An aspartate stands on a helix of the target, a DUF5339 domain-containing protein from Morganellaceae, at one end of a surface that continues through small side chains to a pair of leucines. The binder is a nanobody set against this surface. All structures and outcomes here are computational predictions, so every gain, loss or tie in binding is computed rather than measured.

Target sequence: MKRLLLAFCLTPVLAMAENAPLNISELANDYCEITGQTLSEAYSTNKTNSELTQATIAKLKSENVDLKQLETLESDLRQNLATAIDAIRSNKSNFANEADFQKSLNDSISACKLQTELLLNKS

Starting nanobody: DVQLVESGGGLVQPGGSLRLSCAASESISSSTPMAWYRQGPGEQRELVAVILGDGNTIYADSVKGRFTISRDNAKNMVYLLMSNLRPEDTAVYYCNRGRDDPWGQGTQVTVSS

Modelled complex:
């Protein structure tokens, strides 16, 4: 249950990779770390879904994480983040404590990075 | 930091097979994804295979159908079975879990035509 909720929410929705981005590993790393931080804050703070989602979009833009290179619509990302935030908060009792949550989140971030990198590296 | 040690590389003819092994210095949770990368001469390191915590596997198109990643959590080992090897598979192979762990020395695979 914990792993399914987190892994499902982090991986970008890729339709097709037309051209390789300048640095696929960096793109995947930055996207997954930034969206992962959003889920960490969903667990540890009382910020609203809207506050977290808007801050995430702003952070992606400021770090030059180009959603077009990820072939991800901003609207789809907002919806996926909102769903993930709600899932974390509705299932908070499935984690013994924040350290337990963070271990599961780190595994999901790693899965996000690896899956995203492979999807972007399709020729 | 988890230290990862790759082994099992060697010189093989095209069409041959090798099984690579990755030993971790400490227990890695079965939920943690593991991956194999490779770096050919003058190339950047590239991801070739991933095994997820649920056991699902994902492969780069260039190796799909020829390579198989697997893990043995009891032995704290990850494996890469390489079949039908081609000269373009010549590379140093590394395992990692997609975190900030140090890269190992890798294991050289040479496919000589």
């Amino acid at each position: 249950m914990k792993r399914l909720l987190l892994a499902f929410c982090l991986t970008p929705v890729l339709a097709m990779a037309e051209n390789a981005p300048l640095n696929i590993s960096e793109l995947a790393n930055d996207y997954c770390e930034i969206t992962g931080q959003t889920l960490s804050e969903a667990y540890s703070t009382n910020k609203t879904n809207s506050e977290l989602t808007q801050a995430t979009i702003a952070k992606l833009k400021s770090e030059n994480v180009d959603l077009k290179q990820l072939e991800t619509l901003e609207s789809d990302l907002r919806q996926n983040l909102a769903t993930a935030i709600d899932a974390i908060r509705s299932n908070k009792s499935n984690f013994a404590n924040e350290a337990d949550f963070q271990k599961s989140l780190n595994d999901s971030i790693s899965a996000c990075k690896l899956q995203t990198e492979l999807l972007l590296n399709k020729s | 930091d988890v230290q990862l040690v790759e082994s099992g590389g060697g010189l093989v003819q095209p069409g041959g097979s090798l099984r690579l092994s990755c030993a971790a210095s400490e227990s890695i949770s079965s939920s943690t994804p593991m991956a194999w990368y490779r770096q050919g001469p003058g190339e950047q390191r590239e991801l070739v295979a991933v095994i997820l915590g649920d056991g699902n596997t994902i492969y780069a198109d260039s190796v799909k159908g020829r390579f198989t990643i697997s893990r043995d959590n009891a032995k704290n080992m990850v494996y890469l079975l390489m079949s039908n090897l081609r000269p373009e598979d010549t590379a140093v192979y590394y395992c990692n879990r997609g975190r900030d762990d140090p890269w190992g020395q890798g294991t050289q695979v040479t496919v000589s035509s």

Residues are numbered sequentially along each chain, not by an antibody scheme. The aspartate is target D107, which the nanobody meets with S31 and T32 of CDR1 and R99 of CDR3, while P33 lies over target S110 and A111. Further along, nanobody A35, L47, V50, L52 and I58 cover the stretch around target L114, Q115 and L118. Each mutant is made from the baseline, the best design so far, and compared with it. Substitutions are always in the nanobody.

The first mutant, P33F, replaces the CDR1 proline that rests on target D107, S110 and A111. It scores far below the baseline, and no reliable binding pose emerges. The proline's compact ring may fit this surface, or shape the loop, in a way phenylalanine cannot.

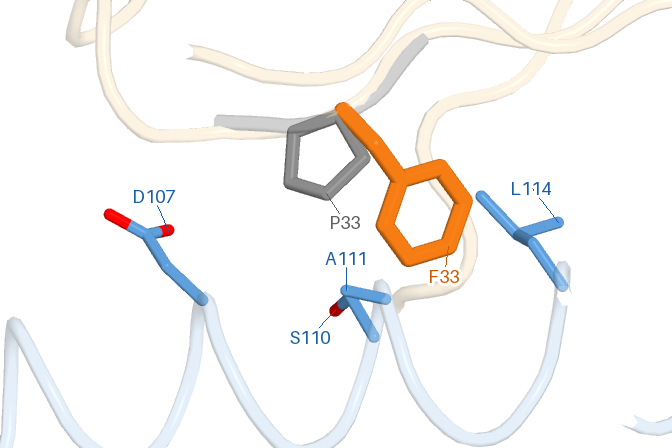
P33F laid onto the earlier design's pose near target D107, S110, A111 and L114, with the old side chain gray, the new one orange and target residues blue. Each close-up shows one of several predicted models, with close polar atoms joined by dashes; the text goes by what most predictions agree on, which may be fewer bonds.

L52W changes a CDR2 leucine that lies against target A111 and Q115. Predicted affinity decreases sharply, and again the nanobody cannot be placed with confidence. A broad, rigid indole is probably too much for the space beside the helix.

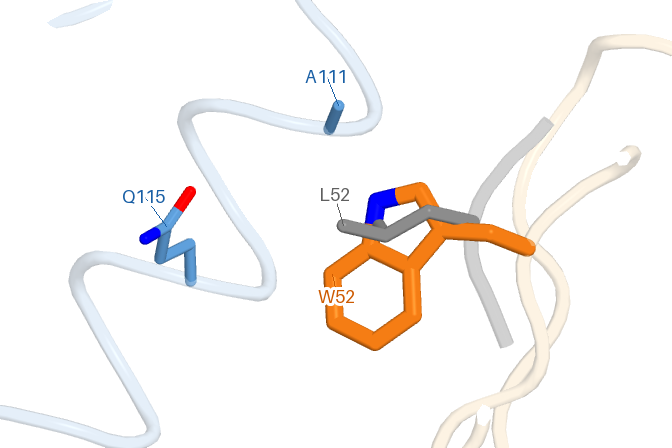
L52W with target A111 and Q115.

I58L acts on the CDR2 isoleucine touching target Q115 and L118. This mutant scores above the baseline and takes its place. Leucine touches the same two residues, so the contacts do not explain the gain, though moving the side chain's branch away from the backbone may ease the fit.

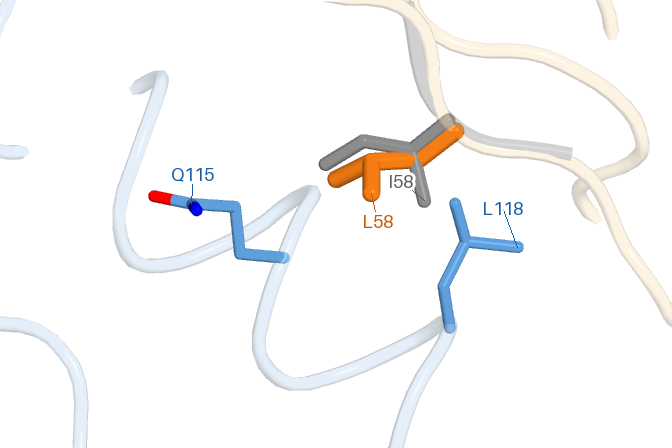
I58L with target Q115 and L118.

S31T and L52A come together, altering a serine that hydrogen-bonds to target D107 and the leucine over target A111 and Q115. Predicted affinity decreases. T31 keeps the hydrogen bond, but A52 hardly reaches its partners. L58 picks up target L119, while R99 loses target N106 and S110. Thinner packing at 52 is a plausible cause, although the two substitutions cannot be separated.

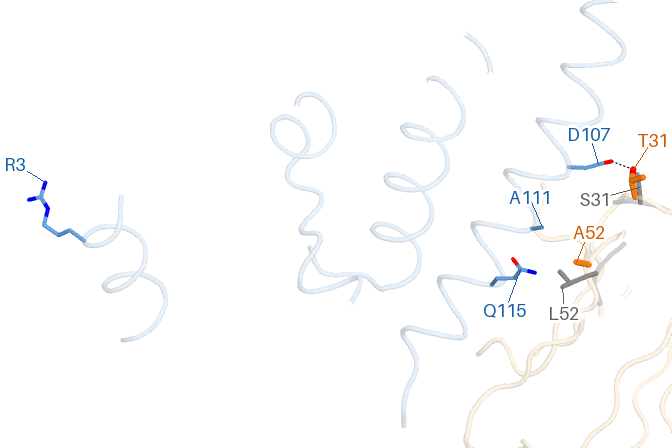
S31T and L52A with target R3, D107, A111 and Q115.

The next mutant pairs L52V, at that same leucine, with R99L. The CDR3 arginine forms a salt bridge with target D107, hydrogen-bonds to S110 and leans on N106. The pair scores below the baseline. V52 reaches only target A111, and L99 only target S110. Shorter reach at one position and lost polar bonds at the other could each contribute.

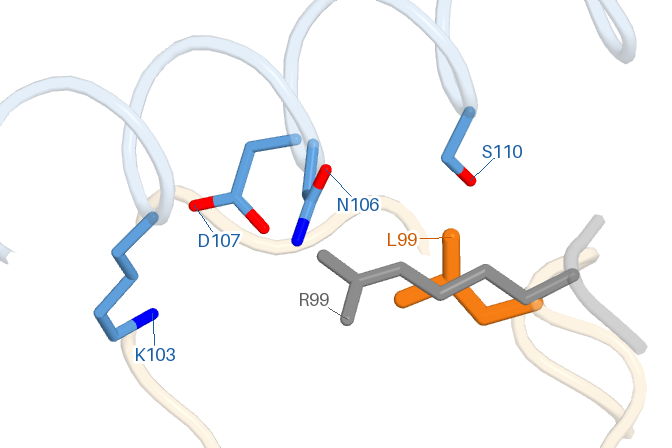
R99L with target K103, N106, D107 and S110.

S31K with L52I puts a long cation in place of the serine bonded to target D107, and an isomer in place of the leucine on target A111 and Q115. The result is a decrease in predicted affinity. I52 keeps both contacts, whereas K31 merely grazes target R3 and D107. Lysine may be uncomfortable near that arginine, but isoleucine's different shape could matter too.

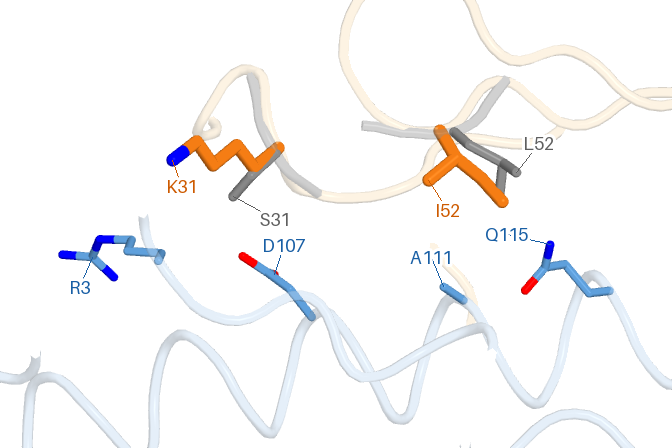
L52I and S31K with target R3, D107, A111 and Q115.

In CDR3, R97L and R99Y replace two arginines, the first only brushing target S110 and L114, the second paired with target D107. The mutant scores below the baseline. L97 remains marginal, and Y99 lies against target N29 and K113 with a hydrogen bond to E117. These new contacts apparently do not make up for what the arginines provided.

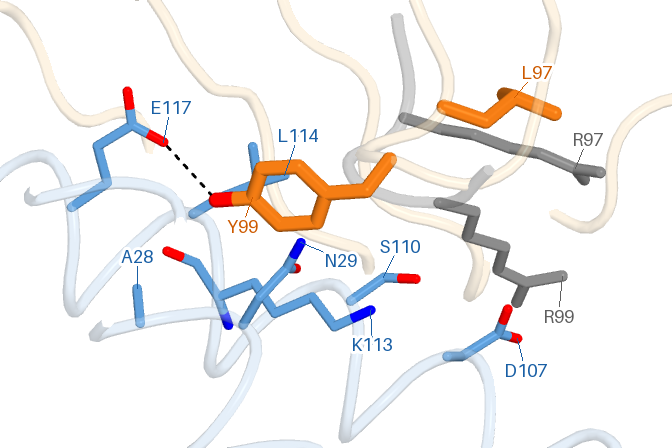
R99Y and R97L with target A28, N29, D107, S110, K113, L114 and E117.

S31H, made alone, swaps the hydroxyl bonded to target D107 for an imidazole ring. Predicted affinity is essentially unchanged, and the baseline stays. H31 rests on target R3 and hydrogen-bonds to it, which suggests that this position can trade one partner for another at little cost.

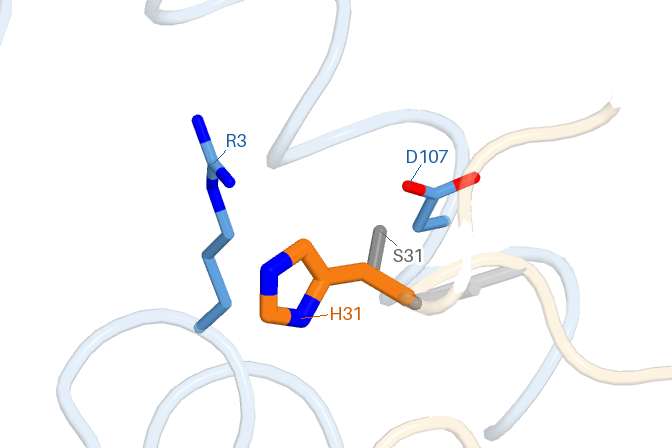
S31H with target R3 and D107.

T32M and Y59T change a CDR1 threonine that hydrogen-bonds to target D107 and a CDR2 tyrosine that skims target L118. Together they score below the baseline. M32 has no hydroxyl and makes only faint contact with the aspartate. T59 stays peripheral, but nanobody V50 loses its hold on target L118, so the cost could arise at either end of the interface.

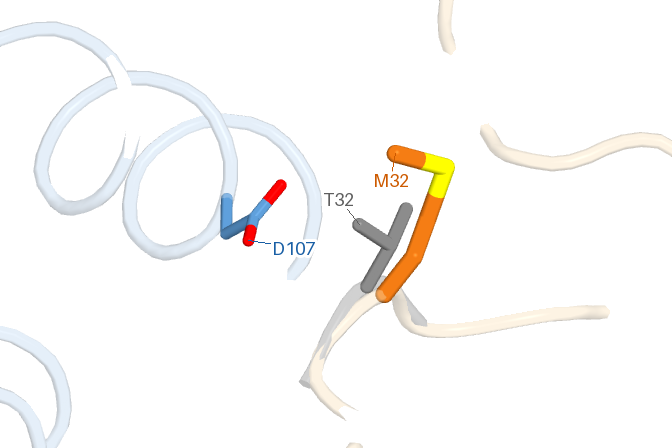
T32M with target D107.

S31L and R99L put leucines in place of two residues bonded to target D107. Predicted affinity decreases. L31 settles on target R3 and L99 on target S110, while the backbone of nanobody G98 gains a hydrogen bond to target K113. All three mutants lacking R99 have fallen short, which hints that its charge is useful, though each carries a second substitution.

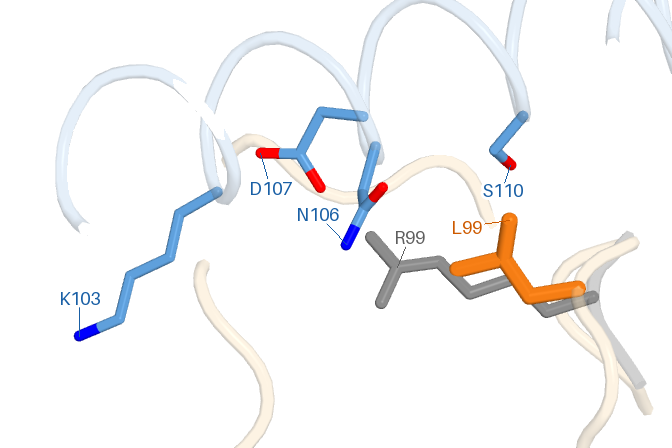
R99L with target K103, N106, D107 and S110.

T32S trims the threonine bonded to target D107, and its companion D101G removes a CDR3 aspartate with no persistent target contact. The mutant scores level with the baseline and is not kept. S32 is only loosely in touch with target D107, and L58 loses target L118. R99 leaves target N106 and D107 to lie on S25 and form a salt bridge with E117. The arginine thus seems to have two acidic partners available.

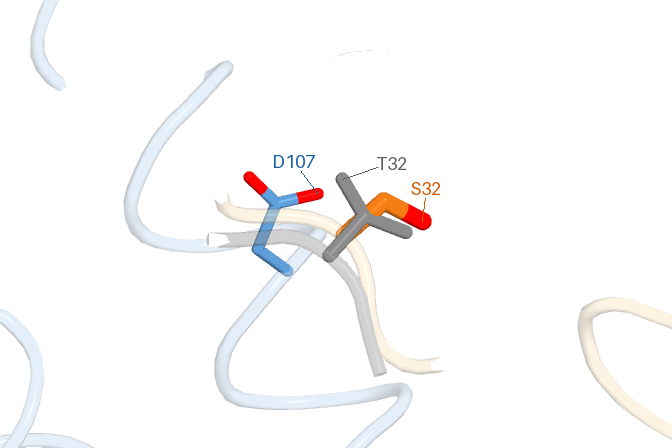
T32S with target D107.

L52Y places a phenol ring where leucine meets target A111 and Q115. The mutant falls far below the baseline, with no dependable pose. Tyrosine and tryptophan now agree, suggesting that this spot has no room for a large aromatic side chain.

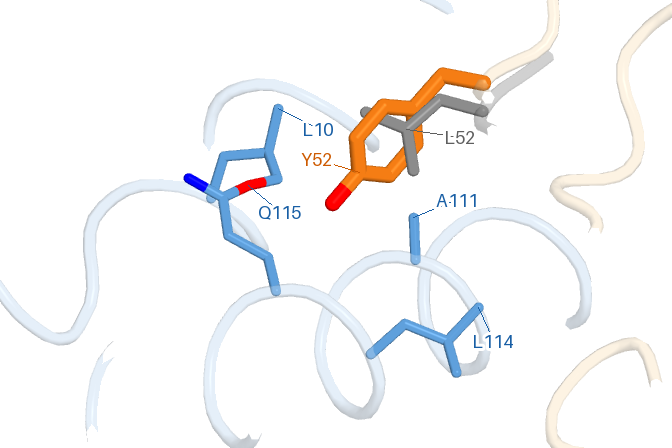
L52Y with target L10, A111, L114 and Q115.

P33N is combined with L58I. In the current baseline the proline touches target L114 as well as D107, S110 and A111, and the leucine touches target Q115 and L118. Predicted affinity decreases steeply, and the model finds no convincing arrangement. Since isoleucine at 58 supported a pose in the starting design, suspicion falls mainly on the loss of proline.

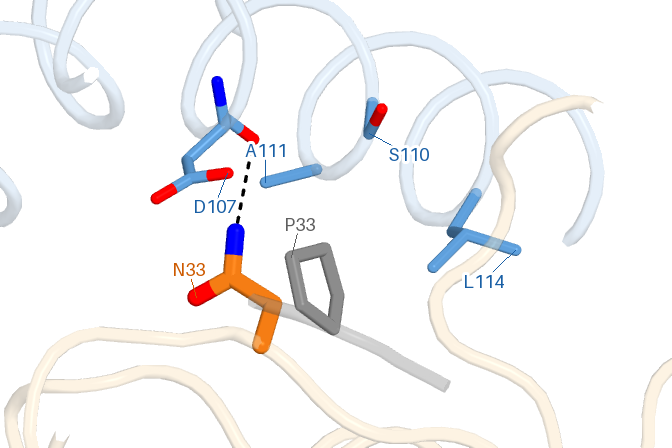
P33N with target D107, S110, A111 and L114.

P33T tests a residue of similar size to proline against the same four target residues. It too scores far below the baseline and yields no trustworthy pose. With aromatic, amide and small hydroxyl side chains all faring alike, bulk alone is an unlikely explanation. Proline's ring restricts the backbone, and it probably holds CDR1 in a shape that fits the helix.

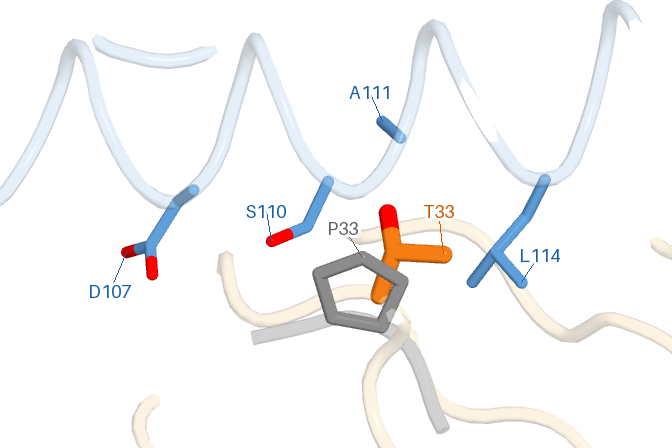
P33T with target D107, S110, A111 and L114.

G98D adds a side chain to a CDR3 glycine that only skirts target S110, K113 and L114. Predicted affinity increases, and this mutant becomes the baseline, with L58 retained. D98 hydrogen-bonds to target S110 and lies against K113, a favorable neighborhood for a carboxylate. R99 gives up target N106, D107 and S110 for S25 and a salt bridge with E117, while nanobody D100 comes close to the like-charged target E33. A similar move by R99 brought no net gain earlier, so the aspartate's own contacts are the likelier source of the improvement.

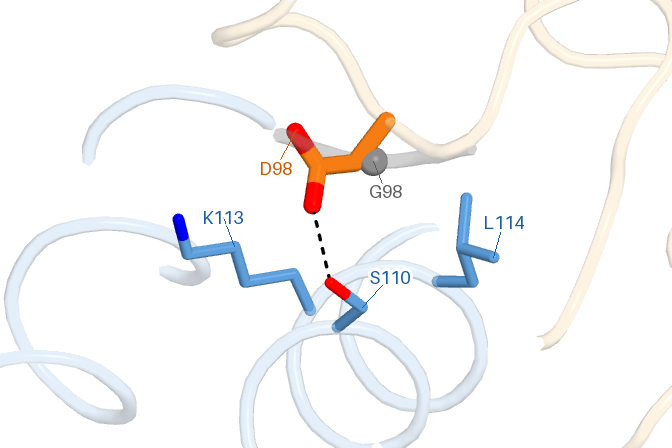
G98D with target S110, K113 and L114.

D98Q exchanges that aspartate, on target S110 and K113, for a longer, neutral amide. The mutant scores far below the new baseline. Q98 touches target K113 and L114 but makes no hydrogen bond to S110. R99 slips from target S25 and E117 back toward N106, and P33 loses target L114. Simply filling the space is evidently not enough: aspartate's short reach and negative charge both appear to suit it.

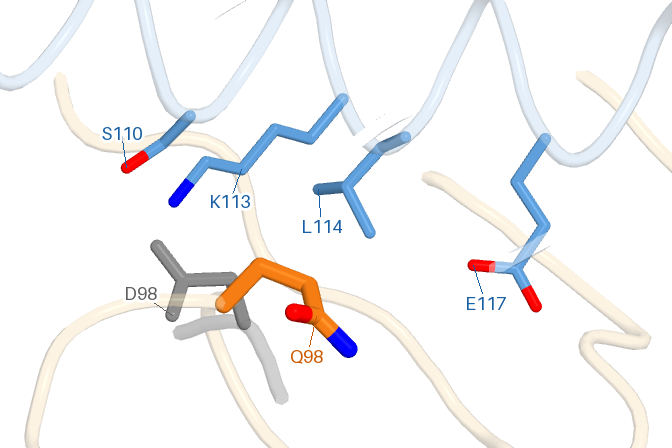
D98Q with target S110, K113, L114 and E117.

S31D and D100S are made together. In this baseline S31 hydrogen-bonds to target K103 and D107, while D100 forms a salt bridge with target K113 but also sits near target E33. Predicted affinity increases, and both substitutions are carried forward. D31 forms a salt bridge with target R3, S100 makes no lasting contact, and P33 loses target L114. D98 now packs against target S110 and takes over the salt bridge with K113. The gain could come from the new charge pair in CDR1, from relieved repulsion in CDR3, or from both.

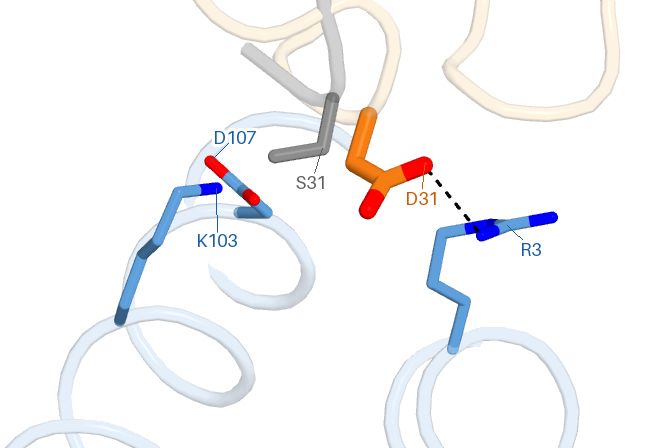
S31D with target R3, K103 and D107.

D31S removes the aspartate paired with target R3 while leaving S100 in place. The mutant scores about the same as the baseline, which keeps D31. Serine recovers its hydrogen bonds to target K103 and D107, apparently an even exchange for the salt bridge. This points to D100S as the main source of the preceding gain, perhaps because it removes a charge near target E33 and leaves target K113 to D98.

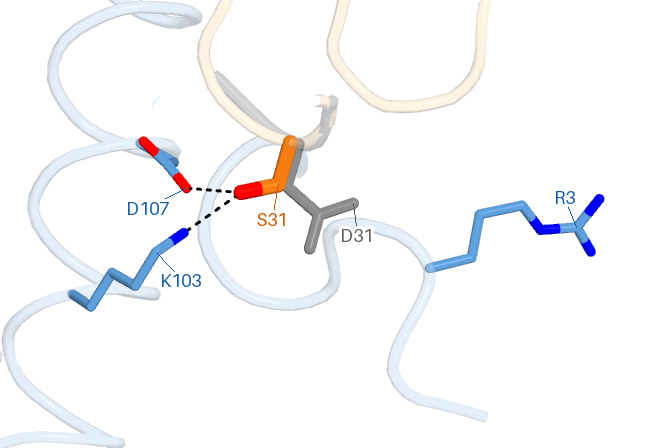
D31S with target R3, K103 and D107.

The best design carries S31D, I58L, G98D and D100S. It scores far above the starting nanobody, and its interface is predicted with confidence.

Final nanobody: DVQLVESGGGLVQPGGSLRLSCAASESISSDTPMAWYRQGPGEQRELVAVILGDGNTLYADSVKGRFTISRDNAKNMVYLLMSNLRPEDTAVYYCNRDRSDPWGQGTQVTVSS

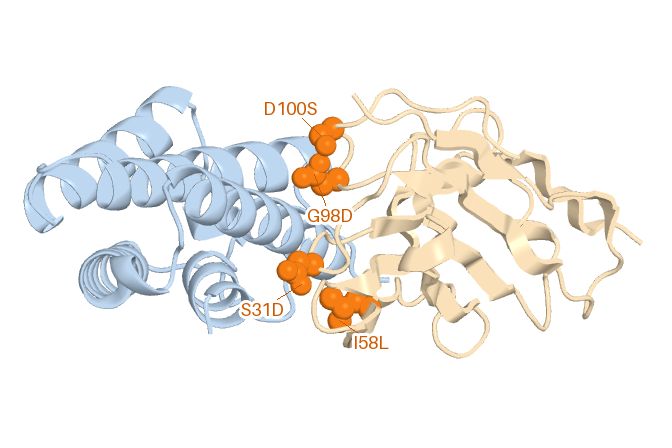
The whole final complex, with the target pale blue, the nanobody pale orange and side chains that differ from the start as orange spheres.

For this target, the predictions favor a compact nonpolar face with well-placed charges beside it. Proline at nanobody position 33 covers target D107, S110 and A111, and every replacement tried loses the pose. Leucine is preferred at 52, over target A111 and Q115, and at 58, over target Q115 and L118. Nanobody A35, L47 and V50 complete the cover of target L114 and L118, though they are never varied here.

In CDR3, the models favor aspartate at 98 for target S110 and K113, arginine at 99 within reach of target E117, and a neutral serine at 100. Position 31 is more forgiving, with serine, histidine and aspartate each finding a polar partner, and a small hydroxyl residue appears to suit 32, beside target D107. The changes to avoid are any loss of P33, large aromatics at 52, glutamine at 98 and, by inference, an acid at 100 close to target E33. Shortening L52 or removing R99 also looks unfavorable, although that evidence comes only from paired substitutions.